Target, an enoyl reductase (ER) domain-containing protein from Alphaproteobacteria: MKGMTVEYLLNRTHKVQPGEDVLFWAASGGVGQLAGQWGRHLGARMIGVTSGPENCAAILKLGYADAIDRKREDVAARVRELTGGKGVSVVYDSVGAASFEASIKSLARYGLFVSFGATTGEAPPVPPSLLQKSGSLYFTRPTLADYVADRADLLASAAAVFDLVARGVLSVNINQRFPLAEVAAAHRALESGQTTGSTVLIP

Starting binder, a nanobody (VHH): QVQLQESGGGLVQPGGSLRLSCAASGSTFSEYDMGWYRQPPGKQREWVATIKFNGWITYADSVKGRFAISRDNAKNTVYLQMNDLKPEDTAVYYCNADLGRRDSWGQGTQVTVSS

The predicted pose of the binder on its target:
């Protein structure tokens, strides 16, 4: 689940490119830890937002190029400093209301705001004029369900996650191993062709 | 296309103040994100402050509280008010006009903070 969330965010909602500056909120959380590792693999400069010096140190070890402590720092100002005044091309924001203004201010002109969670409540309404006035921004609110609704997409996403785990690009902790194991079993079953016969279901 | 000309640099004692100006010509100034950058002696150019076309302002931590960026769209000019200057503020200061991934640079103006 968390691995497939990172997969669709960095590969499909927005195809992250080598050299790209990316802001990722909640970087010390489960999705954020995988995003840092995956983003580094893609060659992106991952900038993570978290709280406290211990969390900042931890995400730097996972692959974030920079860490911002939101309790001590102005996030938008730090993003500008880290990006040479330009801002980031994409923000991945799972926080919502509390982070909305900082996320908008961190974006470069033509940047993409990806709202994929709302742990502090929904972001404020986003009138079209705000996007125009903030630099012709793009805004999306994706959901994993849409990105894996097609079974082929689900299996491809799972395969991408397992490939990176197998190659040692992603390290998973115990809190995430169950989703990967379930997806691996489904992937192997599909590859083996176990769907070739009639199935009689006896309750 | 925009052409930029900085002015207002000079020699000042620590604790002093200077106001830099950057005049823009040849294009629609109000649509640009305007910025100040500086290049200290022997170092790479670093970002100082930005004022976006919509009026939003950000500062580097090293200058926050001491420097103030502003713009006057009627005069096609951006300013940097520099207060409480320190020797580490010594640099060539550059104006930047940005329309996204394309930008223009001024020639720079020298600021020297020394006793």
């Amino acid at each position: 689940m968390k691995g497939m969330t990172v997969e669709y965010l960095l590969n499909r909602t927005h195809k992250v490119q080598p050299g790209e500056d990316v802001l990722f909120w909640a970087a010390s959380g489960g999705v954020g830890q995988l995003a840092g590792q995956w983003g580094r693999h893609l060659g992106a400069r991952m900038i993570g937002v978290t709280s406290g010096p211990e969390n900042c140190a931890a995400i730097l070890k996972l692959g974030y190029a920079d860490a911002i402590d939101r309790k001590r720092e102005d996030v938008a100002a730090r993003v500008r400093e880290l990006t040479g005044g330009k801002g980031v091309s994409v923000v991945y924001d799972s926080v919502g209301a509390a982070s909305f203004e900082a996320s908008i201010k961190s974006l470069a002109r033509y940047g993409l705001f990806v709202s994929f969670g709302a742990t502090t409540g929904e972001a404020p309404p986003v009138p079209p004029s705000l996007l125009q006035k903030s630099g012709s921004l793009y805004f999306t609110r994706p959901t994993l369900a849409d990105y894996v609704a097609d079974r082929a997409d689900l299996l491809a996403s799972a395969a991408a996650v397992f490939d990176l785990v197998a190659r040692g690009v992603l390290s998973v902790n115990i809190n995430q191993r169950f989703p990967l194991a379930e997806v691996a079993a489904a992937h192997r079953a599909l590859e083996s062709g176990q769907t070739t016969g009639s199935t009689v279901l006896i309750p | 296309q925009v052409q930029l000309q900085e002015s207002g640099g000079g020699l000042v004692q620590p604790g002093g103040s200077l106001r830099l100006s950057c005049a823009a010509s040849g294009s629609t100034f109000s649509e640009y994100d305007m910025g100040w950058y500086r290049q200290p002696p022997g170092k790479q150019r670093e970002w100082v402050a930005t004022i976006k076309f919509n009026g939003w302002i950000t500062y580097a931590d090293s200058v926050k509280g001491r420097f103030a960026i502003s713009r006057d769209n009627a005069k096609n000019t951006v300013y940097l008010q520099m207060n409480d200057l320190k020797p580490e503020d010594t640099a060539v200061y550059y104006c930047n006009a940005d329309l996204g991934r394309r930008d223009s640079w001024g020639q720079g103006t020298q600021v020297t903070v020394s006793s």

The site combines target helices, bearing A77, R80, E81, I104, K105, K133 and S134, with loops bearing G84, K86, R109 and Y110. Numbering is sequential along each chain and follows no antibody scheme. All structures and outcomes here are computed predictions, not experimental results. Each step is compared with the parent sequence, the best design up to that point.

Q: Which is predicted to bind more tightly, the W56F variant or the parent sequence?

A: The parent, by far. Binder W56, in CDR2, rests against target I104, K105 and S134, and with phenylalanine the complex cannot be reliably modelled. The smaller ring probably covers too little of this patch.

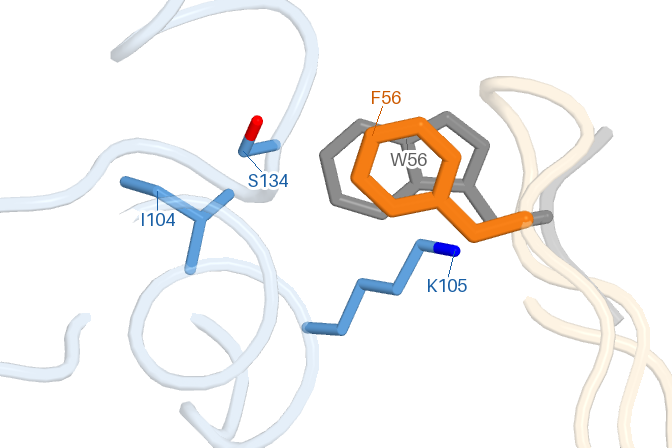
W56F beside target I104, K105 and S134, with the old side chain gray, the new one orange and target residues blue. Only one of the repeated predictions is pictured each time, with dashes for its possible hydrogen bonds; the text goes by what most predictions agree on, which may be fewer bonds.

Q: Might E31L, D33S and W56F together make a weaker or a stronger binder?

A: A far weaker one is predicted. In CDR1, the parent's E31 backbone hydrogen-bonds to target R109, and D33 forms a salt bridge with it. The variant finds no dependable placement, but W56F does that alone, so the CDR1 substitutions cannot be judged.

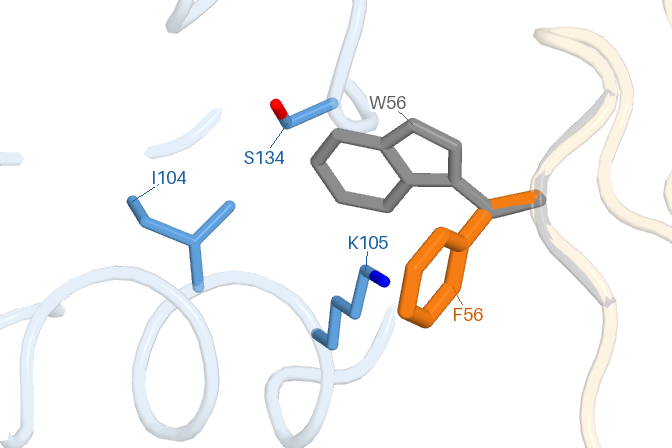
W56F, laid onto the parent's pose, near target I104, K105 and S134.

Q: How would W56Q, N96M and D98W change engagement with the target?

A: They greatly weaken predicted engagement, leaving the binding mode uncertain. The binder loses its CDR2 tryptophan and, in CDR3, both D98's salt bridge to target K86 and the N96 amide that grazes it. Their separate costs are unknown.

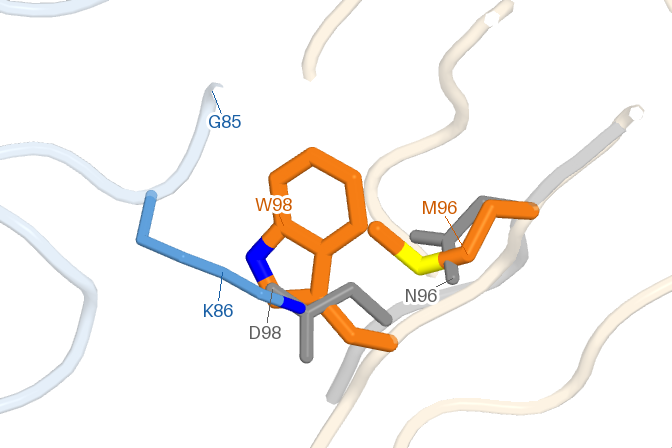
D98W and N96M, laid onto the parent's pose, near target G85 and K86.

Q: Does the binder bind better with L99W?

A: No, the prediction is far worse. Binder L99, in CDR3, only brushes target R109 and Y110, yet tryptophan leaves no trustworthy complex. Its bulk may crowd the interface or reshape the loop.

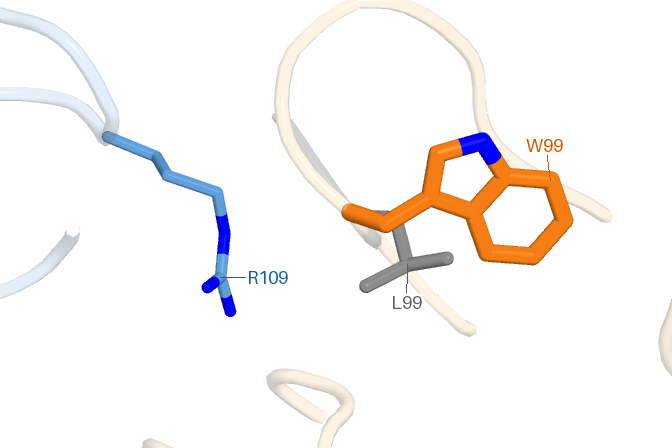
L99W near target R109.

Q: What does N96E do to predicted affinity?

A: It lowers it sharply. Binder N96 lies just within reach of target K86, so an acid looks attractive, but no convincing arrangement emerges. That faint contact does not explain the loss.

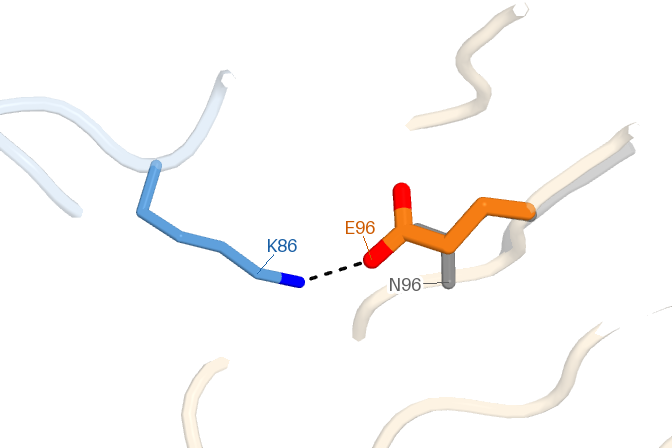
N96E near target K86.

Q: Does T58I favour or disfavour binding?

A: It plainly favours predicted binding, and the variant becomes the parent sequence. Like threonine, the binder's new CDR2 isoleucine sits against target A77 and R80, and framework W47 now reaches A77 too. A larger nonpolar side chain probably suits the alanine methyl and the arginine's carbon stem.

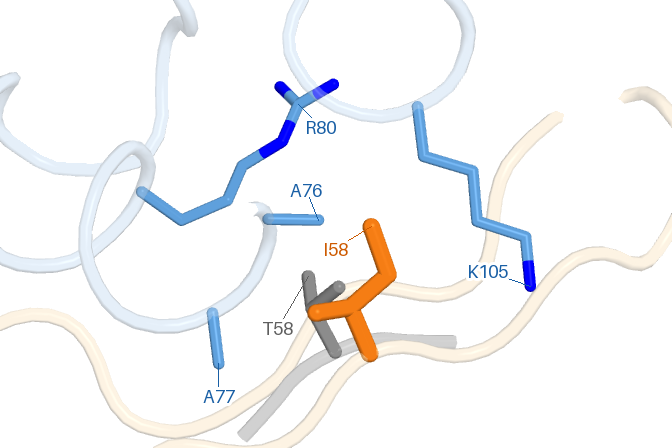
T58I among target A76, A77, R80 and K105.

Q: Which is expected to bind more tightly, the parent or a variant with F53A, N54S and L99R?

A: The parent, by a wide margin. In CDR2, binder F53 lies against target R109, K133 and G135, while N54 hydrogen-bonds to the K133 backbone. Both shrink as a positive charge arrives near R109, and the fit becomes uncertain. No single substitution can be blamed.

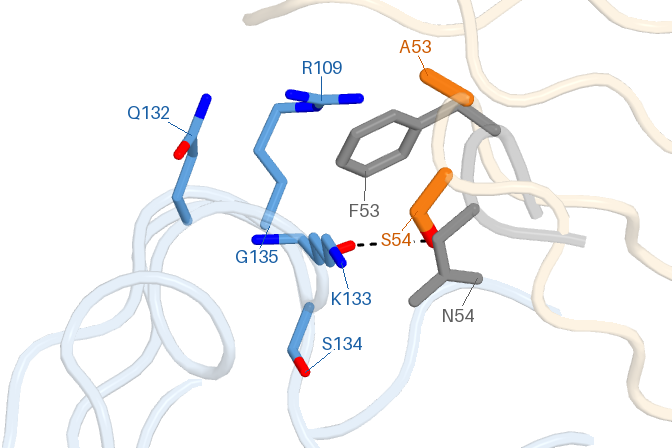
F53A and N54S near target R109 and Q132 to G135.

Q: Could you tell me whether D33N weakens or strengthens the binder?

A: It weakens predicted binding greatly, and no reliable complex forms in the model. Asparagine keeps nearly the shape of binder D33 but cannot form its salt bridge with target R109, suggesting that the charge itself matters.

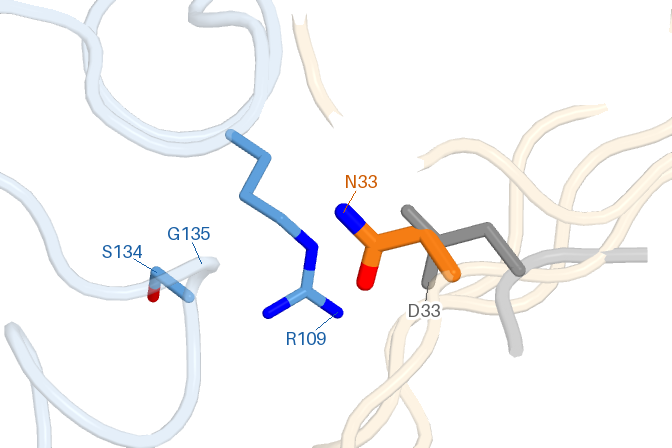
D33N near target R109, S134 and G135.

Q: How would K52M change engagement?

A: Predicted engagement is about the same, so the parent stays. Binder K52, in CDR2, holds a positive charge near target R80. Methionine removes it and lightly touches R80 and K105, while binder I58 gains contact with target A76. The repulsion apparently costs little, or methionine offers too little in exchange.

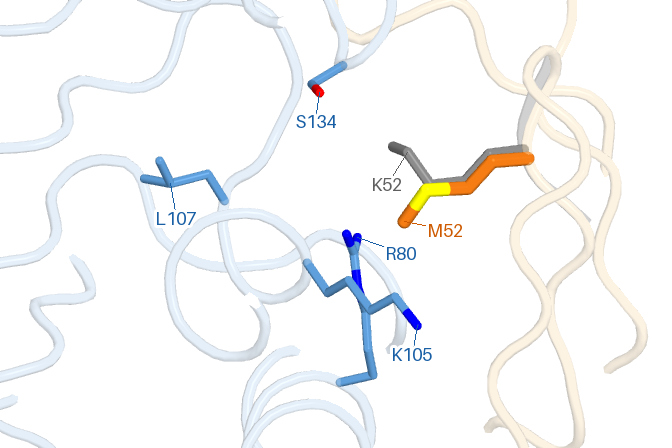
K52M near target R80, K105, L107 and S134.

Q: Is binding better with I58P?

A: No, it is predicted to be plainly worse. Proline keeps contact with target R80 but loses A77. Binder W47, W56 and A60 also lose target A77, I104 and E81, respectively. The short, rigid residue probably disturbs the seating of its neighbours.

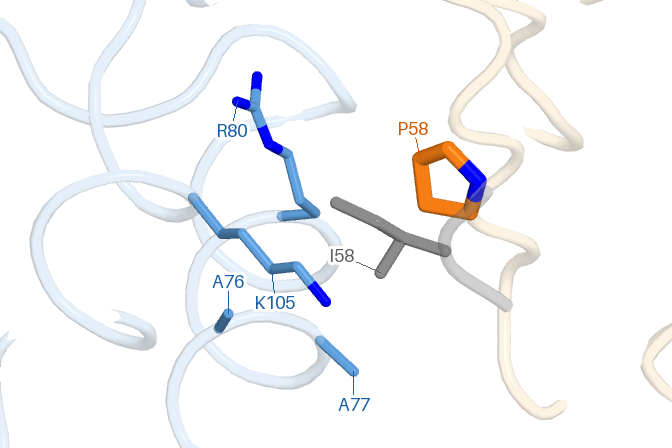
I58P among target A76, A77, R80 and K105.

Q: What does N96D do to affinity?

A: Predicted affinity drops steeply, again without a credible complex. Both acids now fare badly despite nearby target K86. Perhaps more negative charge close to binder D98 and D103 unsettles CDR3, though the contacts do not show this.

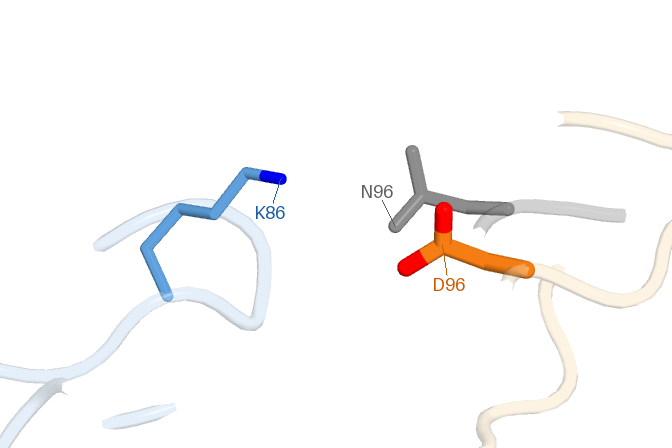
N96D near target K86.

Q: Do K52F, Y59W and D103E together favour or disfavour binding?

A: They plainly disfavour it in the prediction. Binder F52 leans on target R80, W59 in CDR2 skims A77 as tyrosine does, and E103 in CDR3 retains the salt bridge to K86. These contacts leave the decline unexplained.

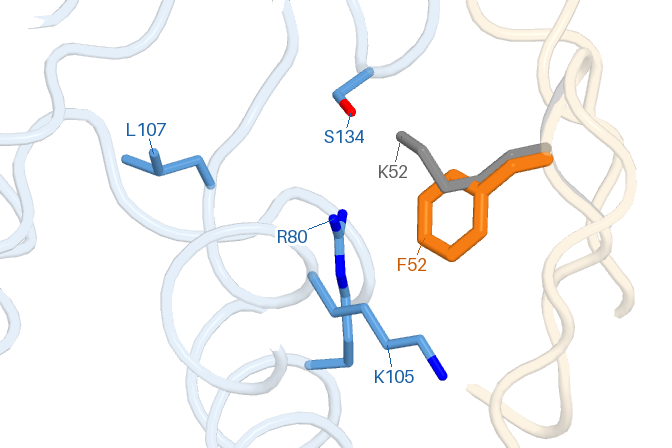
K52F near target R80, K105, L107 and S134.

Q: Between the parent and a variant with F53Q, I58L and R101I, which binds more tightly?

A: The parent is predicted to, by far, and the variant has no settled position. The substitutions remove the binder's ring beside target K133, alter the branching against A77 and R80, and replace the CDR3 arginine resting on Y110. Any of these could contribute.

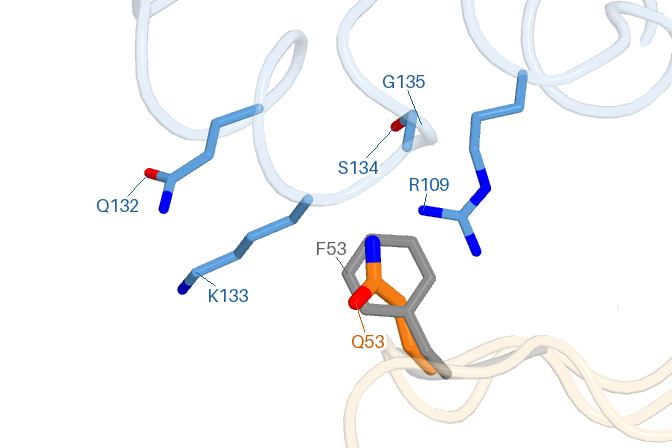
F53Q near target R109 and Q132 to G135.

Q: I wonder, do Y32W, I58P and R101S make the binder weaker or stronger?

A: Far weaker in the model, which cannot place it securely. I58P is already unfavourable alone. Enlarging CDR1's Y32, at the fringe of target R109, or shortening binder R101 against target Y110 may add to the damage.

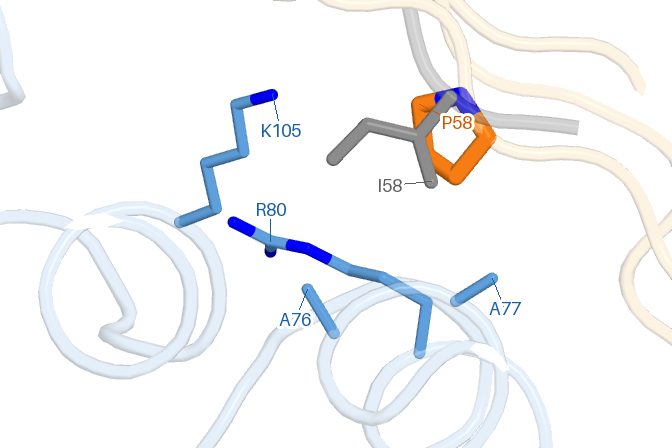
I58P near target A76, A77, R80 and K105.

Q: How would F53L, D98M and G100K change engagement?

A: Predicted engagement falls sharply, with no clear binding mode. Besides losing the F53 ring, the binder gives up D98's salt bridge to target K86 and puts lysine where CDR3's G100 grazes target R109. Those charges plausibly suit this basic patch poorly, though none is tested alone.

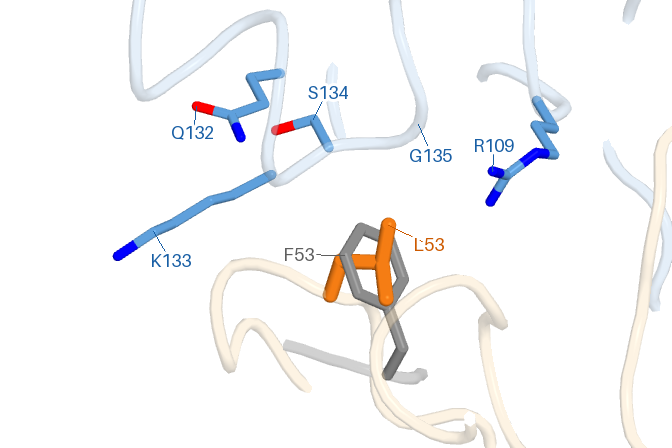
F53L near target R109 and Q132 to G135.

Q: Does the binder do better with D33S, D98G and L99D?

A: No, far worse in the prediction, and its placement is unresolved. The binder's acids at 33 and 98 normally pair with target R109 and K86. A new acid at 99, near R109, does not rescue the combination, suggesting that where a charge sits matters.

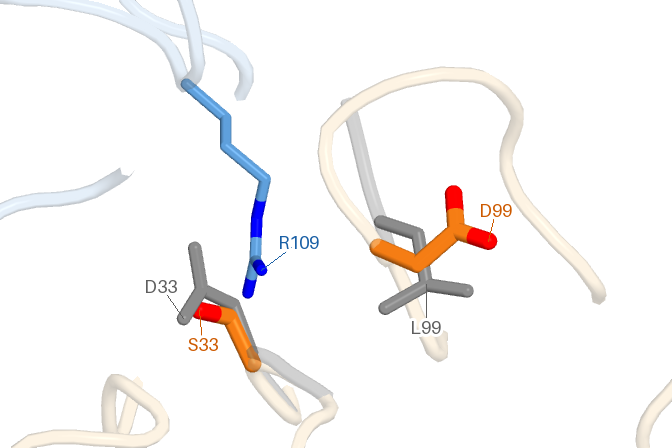
D33S and L99D, laid onto the parent's pose, near target R109.

Q: What do E31G, D33Y and D98Q do to affinity?

A: They lower predicted affinity greatly and yield no dependable structure. The same salt bridges to target R109 and K86 are forfeited, a likely cause. Glycine at binder 31 might also loosen the backbone that hydrogen-bonds to R109.

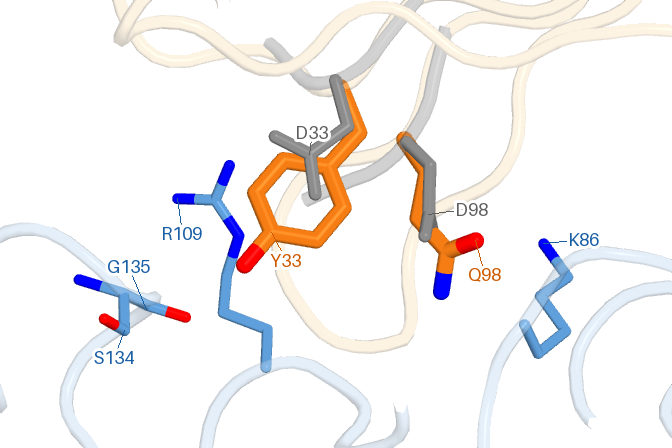
D33Y and D98Q, laid onto the parent's pose, near target K86, R109, S134 and G135.

Q: Do K52M, F53A and I57T together favour or disfavour binding?

A: They strongly favour predicted binding and are carried forward. All lie in CDR2. Binder M52 settles against target K105 and S134, without lysine's charge near R80. A53 keeps only K133 of the old ring's contacts. Position 57, previously without a steady partner, now hydrogen-bonds through its backbone to K105.

Nearby, binder N54 now bonds to target K133 backbone to backbone and also hydrogen-bonds to S134, while W56 reaches E101. Binder A60 loses contact with target E81, and D61's charge no longer sits close to it. The smaller residue at 53 may let CDR2 reseat, but K52M alone is neutral and F53A also appears in a poor variant, so the credit belongs to the combination.

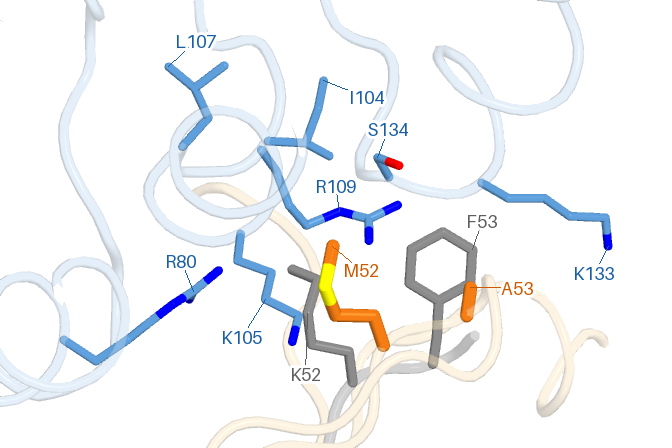
F53A and K52M among target R80, I104, K105, L107, R109, K133 and S134.

The best design overall carries K52M, F53A, I57T and T58I, and is predicted to bind far better than the start, with a confidently modelled interface: QVQLQESGGGLVQPGGSLRLSCAASGSTFSEYDMGWYRQPPGKQREWVATIMANGWTIYADSVKGRFAISRDNAKNTVYLQMNDLKPEDTAVYYCNADLGRRDSWGQGTQVTVSS

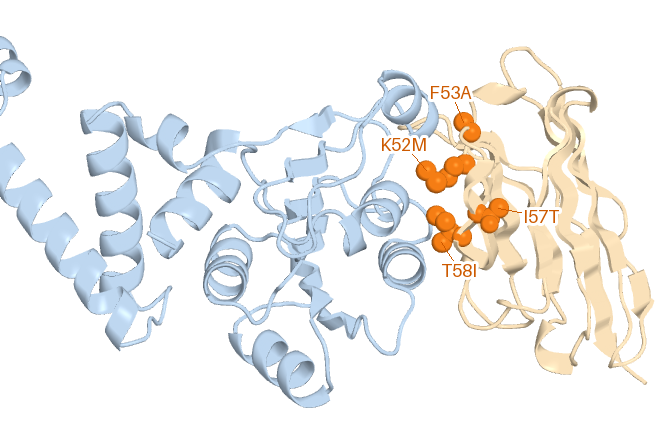
The whole final complex, target pale blue and binder pale orange, with side chains that differ from the start as orange spheres.

For this target, the predictions favour a largely nonpolar CDR2 face against the helices. That means tryptophan at binder 56 over target E101, I104, K105 and L130, and isoleucine at 58 against A76, A77, R80 and K105. They favour M52, A53 and T57 as a set, with N54 hydrogen-bonding to target K133 and S134. Framework Y37, W47 and K64, never varied, extend the interface to target G84, R80 and D74, among others.

The target's basic loops appear to want well-placed acids: binder D33 for R109, most clearly, and D98 and D103 for K86. The predictions argue against neutralising 33, shrinking 56, or placing proline at 58, an acid at 96 or tryptophan at 99.